Engineer: The surface this minibinder covers is a patch of strands, loops and a little helix on the toxin CcdB from Enterobacterales.

The target sequence is: MTQFDVYCNHGRGREHYPYFMVLQHDLFDALSTRLVVPLAHRGGLVPVKGIHLCLSIEGKECLVLMDLMTSVDRQRLARTPVGSAQSLRTEIIAALDLLVTGI

The starting binder is: SRYLSSEDAREAQEVYRLGRGEDGIKSDEAWDLGMQAIHEFMRAGEDEERLRRVVEEYERLIRAALARAAQ

Analyst: Every structure and change in binding here is predicted, and none is measured. Substitutions are always in the binder, and each mutant is compared with the parent, meaning the best design so far.

Engineer: Is D28P, in helix 2, expected to increase affinity for the target?

Analyst: No; a decrease is expected. Neither the start nor this mutant has a reliable bound model, so contacts cannot explain it. Proline may disturb the helix.

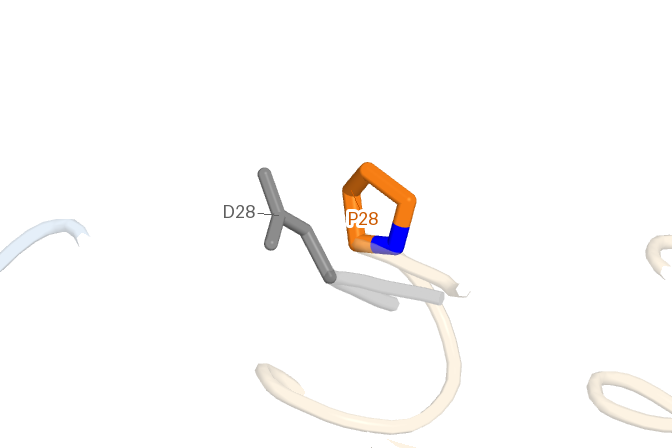
D28P, with the old binder overlaid on the new pose, the old side chain gray and the new orange; target residues, blue elsewhere, are too distant to appear. These views use one predicted model apiece and draw its polar contacts as dashes; the text follows the consensus of the predictions, so the two can differ.

Engineer: Should L4W, in the N-terminal loop, go into affinity maturation?

Analyst: No; it seems to undermine predicted binding. The binder's placement remains uncertain, so poor accommodation of the bulky ring is only a guess.

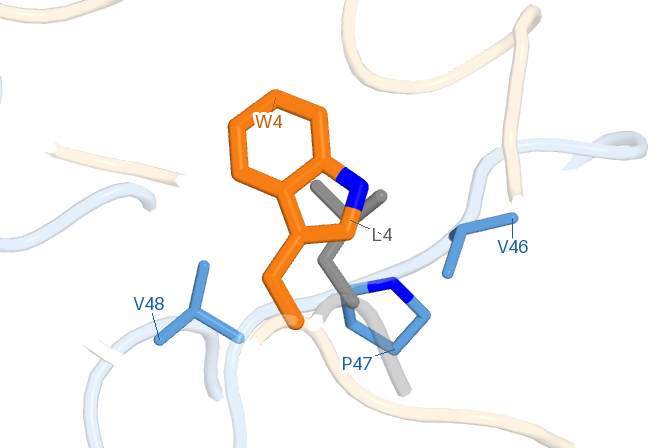
L4W beside target V46, P47 and V48.

Engineer: In which direction does Y16L, in helix 1, push binding?

Analyst: Downward, as predicted. Leucine lacks tyrosine's ring and hydroxyl, but without a trustworthy pose I cannot tie the loss to a contact.

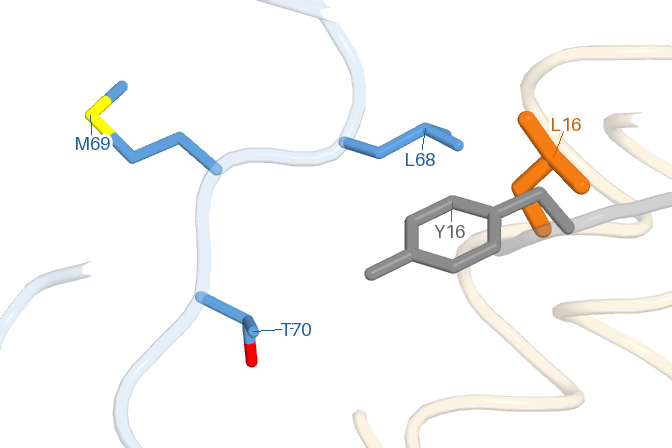
Y16L with target L68, M69 and T70.

Engineer: Is I38V, in helix 2, an upgrade or a downgrade?

Analyst: A large predicted upgrade, and it becomes the parent. The binder now takes a well-defined pose, with V38 against target L68. Valine is also branched and hydrophobic but one carbon smaller, which suggests isoleucine crowds this spot.

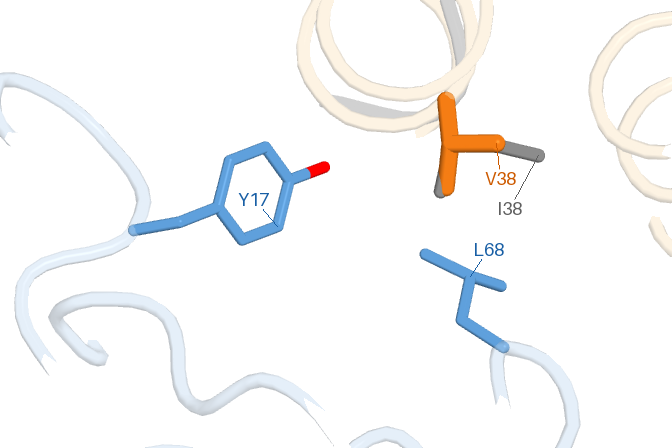
I38V with target Y17 and L68.

Engineer: How does Y16G/E29F/D32L fare against the new parent?

Analyst: Far worse in the prediction. In the parent, Y16 lies against target L68 and hydrogen-bonds to its backbone and to target T70. On helix 2, E29 grazes target R12, while D32 rests on that arginine and hydrogen-bonds to the target's G13 backbone. The mutant removes all these polar groups and has no dependable pose, so I cannot apportion blame.

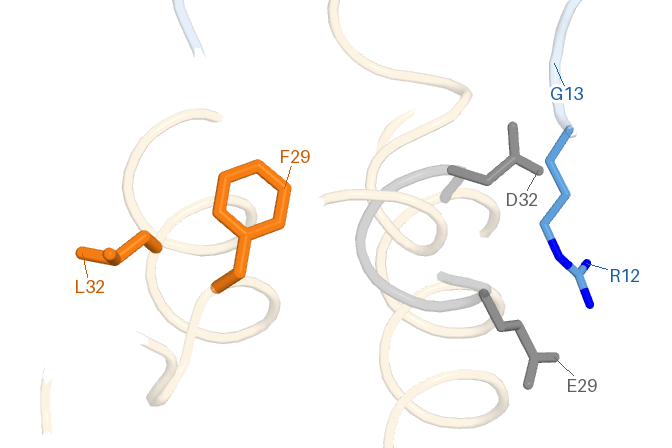
D32L and E29F, overlaid on the parent's pose, with target R12 and G13.

Engineer: Briefly: D32L alone and binding?

Analyst: It severely impairs predicted binding, again leaving the pose uncertain. Leucine's side chain can neither hydrogen-bond to target G13 nor complement the charge of target R12, which probably explains the loss. That does not clear Y16G or E29F.

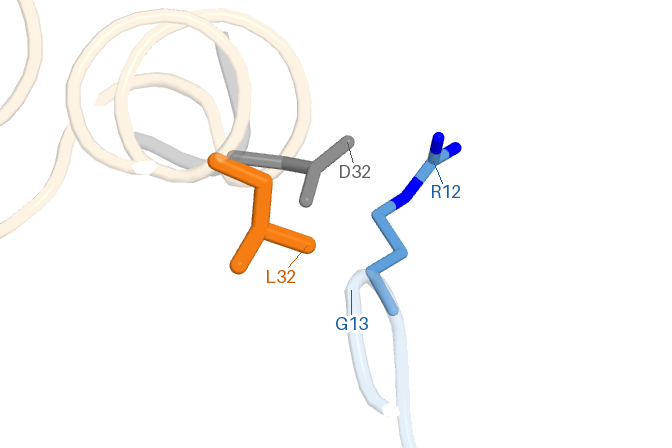
D32L, overlaid on the parent's pose, with target R12 and G13.

Engineer: Is H39M/M42Q/R43G, all in helix 2, expected to raise affinity?

Analyst: No; a large decrease is expected. All three parent residues touch target L45. H39 also contacts and hydrogen-bonds with target H16 and Y17, while M42 reaches target H52 and L65 and pairs backbone to backbone with target V46. The mutant cannot be placed reliably. Lost packing, added polarity at 42 or a helix loosened by glycine could each contribute.

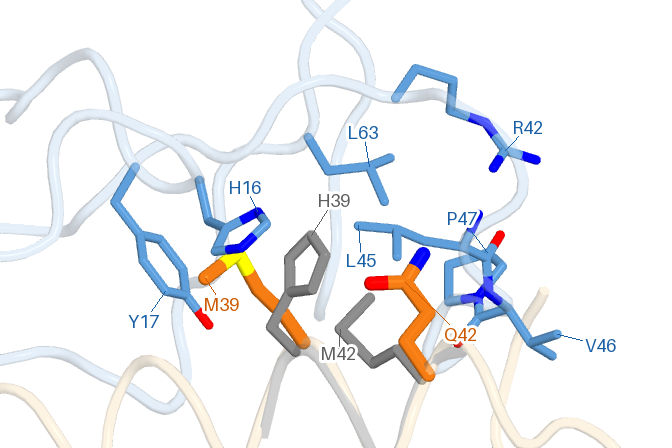
M42Q and H39M, overlaid on the parent's pose, near target H16, Y17, L45 and V46.

Engineer: Should Q13E/D28W/D32W go into affinity maturation?

Analyst: No; it seems to undermine binding badly in the model, and no clear pose survives. The parent's Q13, in helix 1, hydrogen-bonds to the backbone of target D67, so glutamate there might be repelled by that acid. The tryptophans replace D28, which forms a salt bridge with target R76, and D32, beside target R12. Removing acids from this basic patch plausibly hurts, though no substitution is isolated.

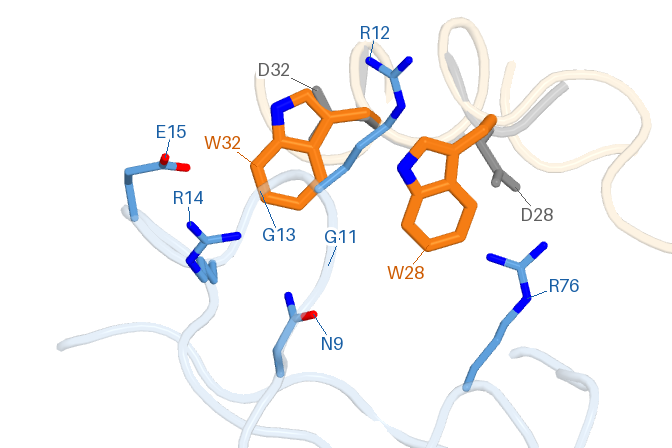
D32W and D28W, overlaid on the parent's pose, near target R12, G13 and R76.

Engineer: Which way does D28E push binding?

Analyst: Sharply downward in the prediction. The salt bridge to target R76 gives way to glancing contact with target R12 and R76. Binder R20 also loses its hydrogen bond to the target's M69 backbone, as does binder H39 with target H16. The charge is unchanged, so the extra length apparently fits poorly in this parent.

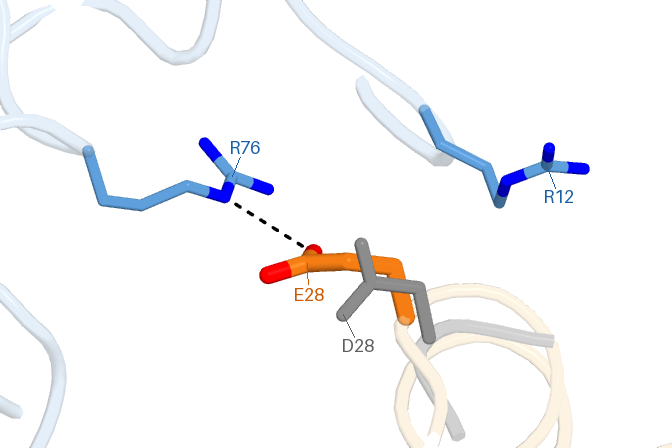
D28E with target R12 and R76.

Engineer: Is S6L, in helix 1, an upgrade or a downgrade?

Analyst: A large predicted downgrade. Serine has no steady partner, whereas leucine reaches target V48 and I51. Binder L4 gains a backbone hydrogen bond with target K49, and binder W31 meets target R76. But D28 loses its salt bridge, and R20 lets go of target M69 and T70. The new packing may shift the binder at the expense of those contacts.

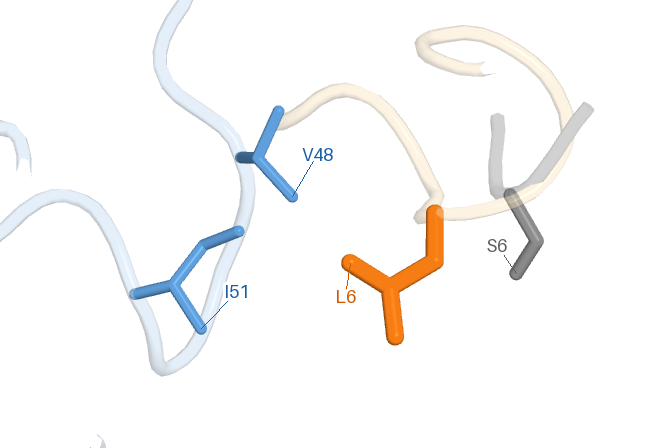
S6L with target V48 and I51.

Engineer: Could you describe how D28E/D32E/L51R fares against the parent?

Analyst: It is predicted to fare better, and all three substitutions join I38V in the parent. E28 keeps the salt bridge to target R76. E32 keeps the hydrogen bond to target G13 and adds a salt bridge to target R12, despite the nearby negative charge of target E15. Position 51, in helix 3, has no steady target contact either way, and binder L4 slips off target V48.

Since D28E alone hurts, its companions seem to change how it fits. The longer reach of E32 is a plausible reason, but no mutant separates it from L51R.

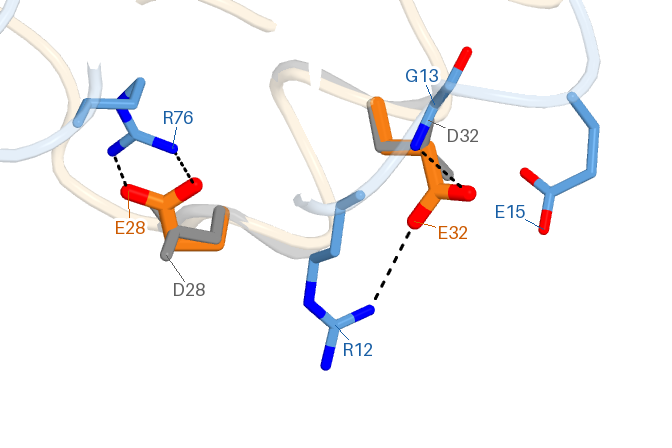
D32E and D28E with target R12, G13, E15 and R76.

Engineer: Briefly: M42V and binding?

Analyst: It greatly impairs modelled binding. Methionine nestles among target L45, V46 and L65, with a backbone hydrogen bond to V46; with valine, the placement becomes unreliable. A short, branched side chain probably cannot fill that space, and it suits a helix less well.

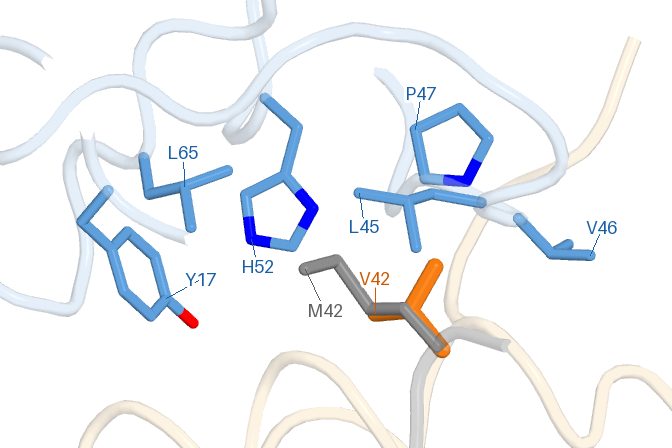
M42V, overlaid on the parent's pose, near target L45, V46, H52 and L65.

Engineer: Is S6L expected to increase affinity in the current parent?

Analyst: Yes, an increase is expected, and it is carried forward. Serine only brushes target V48, while leucine makes hydrophobic contact with target V48 and L98. This time no contacts are lost elsewhere. Perhaps the intervening substitutions let leucine settle without disturbing the rest of the interface.

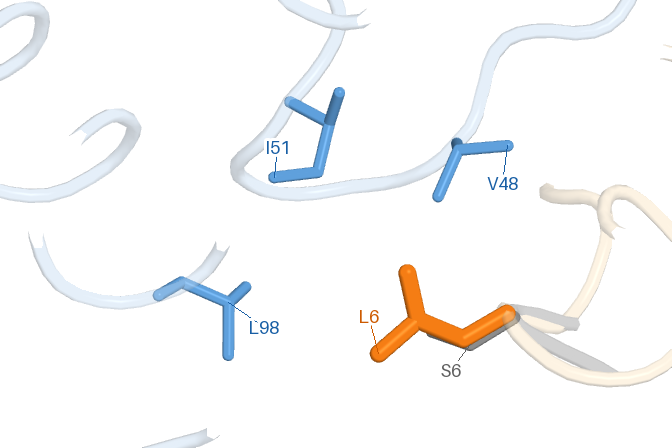
S6L with target V48, I51 and L98.

Engineer: Should A9Q/Q13M/I25V go into affinity maturation?

Analyst: No; it seems to weaken computed binding. In helix 1, A9 hardly reaches target V48, whereas Q9 contacts target V48 and H52 and hydrogen-bonds to target D67. M13 touches target D67 and L68 but gives up Q13's hydrogen bond to D67. Shortening loop residue I25 removes its contact with target T70.

Elsewhere, binder R20 trades its hydrogen bond to target M69 for one to T70, and binder M35 meets target P38, but Y16 loses its hydrogen bonds to target L68 and T70. The losses apparently outweigh the gains, with no single culprit identifiable.

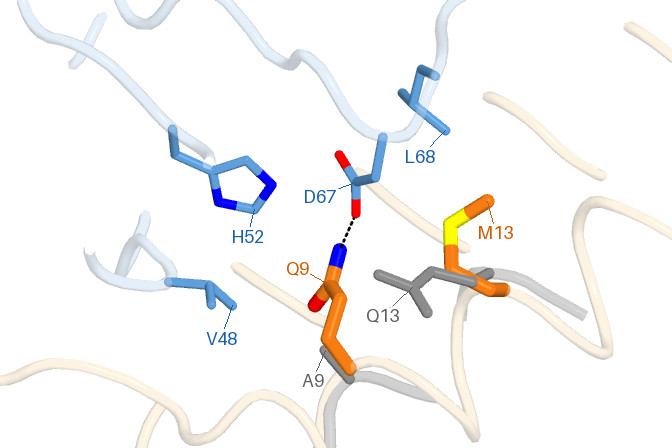
Q13M and A9Q with target V48, H52, D67 and L68.

Engineer: In which direction does H39K push binding?

Analyst: Steeply downward, by prediction. Lysine still touches target L45 but loses histidine's packing and hydrogen bonds with target H16 and Y17. Binder L4 and A9 gain contacts around target V48, while binder Q13, Y16 and R20 lose some with target D67, T70 and M69. A flexible, charged chain seems a poor replacement for the compact ring.

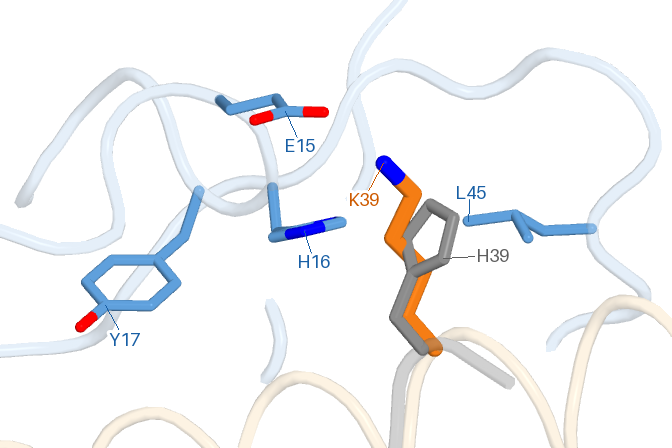
H39K with target E15, H16, Y17 and L45.

Engineer: How does S1D/Y16I/M42Q fare against the parent?

Analyst: Far worse as modelled, with no credible pose. The parent's S1, at the N-terminus, only skims target R42. Y16I removes the ring and hydroxyl that engage target L68 and T70, and M42Q puts a polar amide where methionine meets target L45, P47, H52 and L65. These two are the likelier causes, although their effects are not separated.

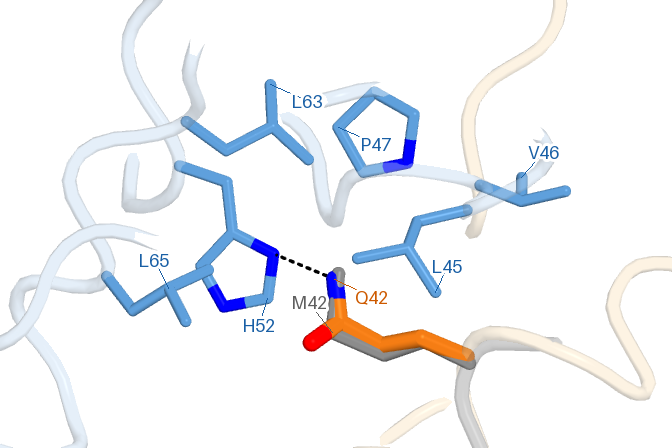
M42Q, overlaid on the parent's pose, near target L45, P47, H52 and L65.

Engineer: Which design comes out best overall?

Analyst: S6L/D28E/D32E/I38V/L51R, which has a confidently modelled interface and is predicted to bind far better than the start.

Its sequence is: SRYLSLEDAREAQEVYRLGRGEDGIKSEEAWELGMQAVHEFMRAGEDEERRRRVVEEYERLIRAALARAAQ

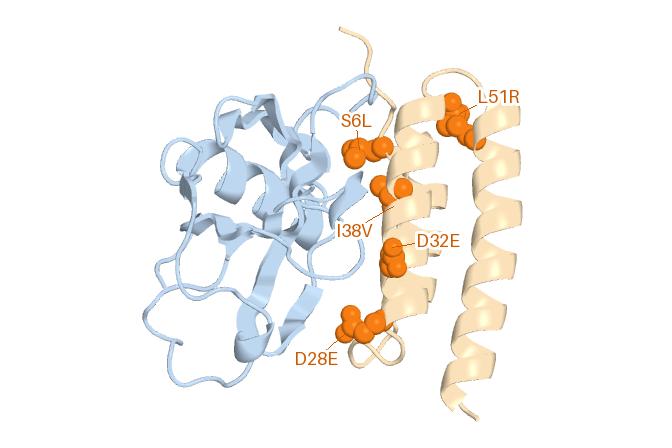
The whole final complex, with the target pale blue, the binder pale orange and side chains that differ from the start as orange spheres.

Engineer: What does this target want from a binder?

Analyst: Along binder helix 2, the predictions favor a small hydrophobic valine at 38 against target L68, histidine at 39 against target H16 and Y17, and a long, nonpolar methionine at 42 among target L45, P47, H52 and L65. They favor acids at 28 and 32, facing target R76 and R12. Glutamates do well there together, alongside R51, but lengthening 28 alone does not.

On helix 1, they favor tyrosine at 16 for target L68 and T70, with Q13 and R20 supplying hydrogen bonds to target D67 and M69. Leucine at 6 adds contact with target V48 and L98, but helps only once D28E/D32E/L51R is present.

They argue against tryptophan at 4, leucine at 16 or 32, proline at 28, isoleucine at 38, lysine at 39 and valine at 42, and against new packing that comes at the cost of established hydrogen bonds and salt bridges.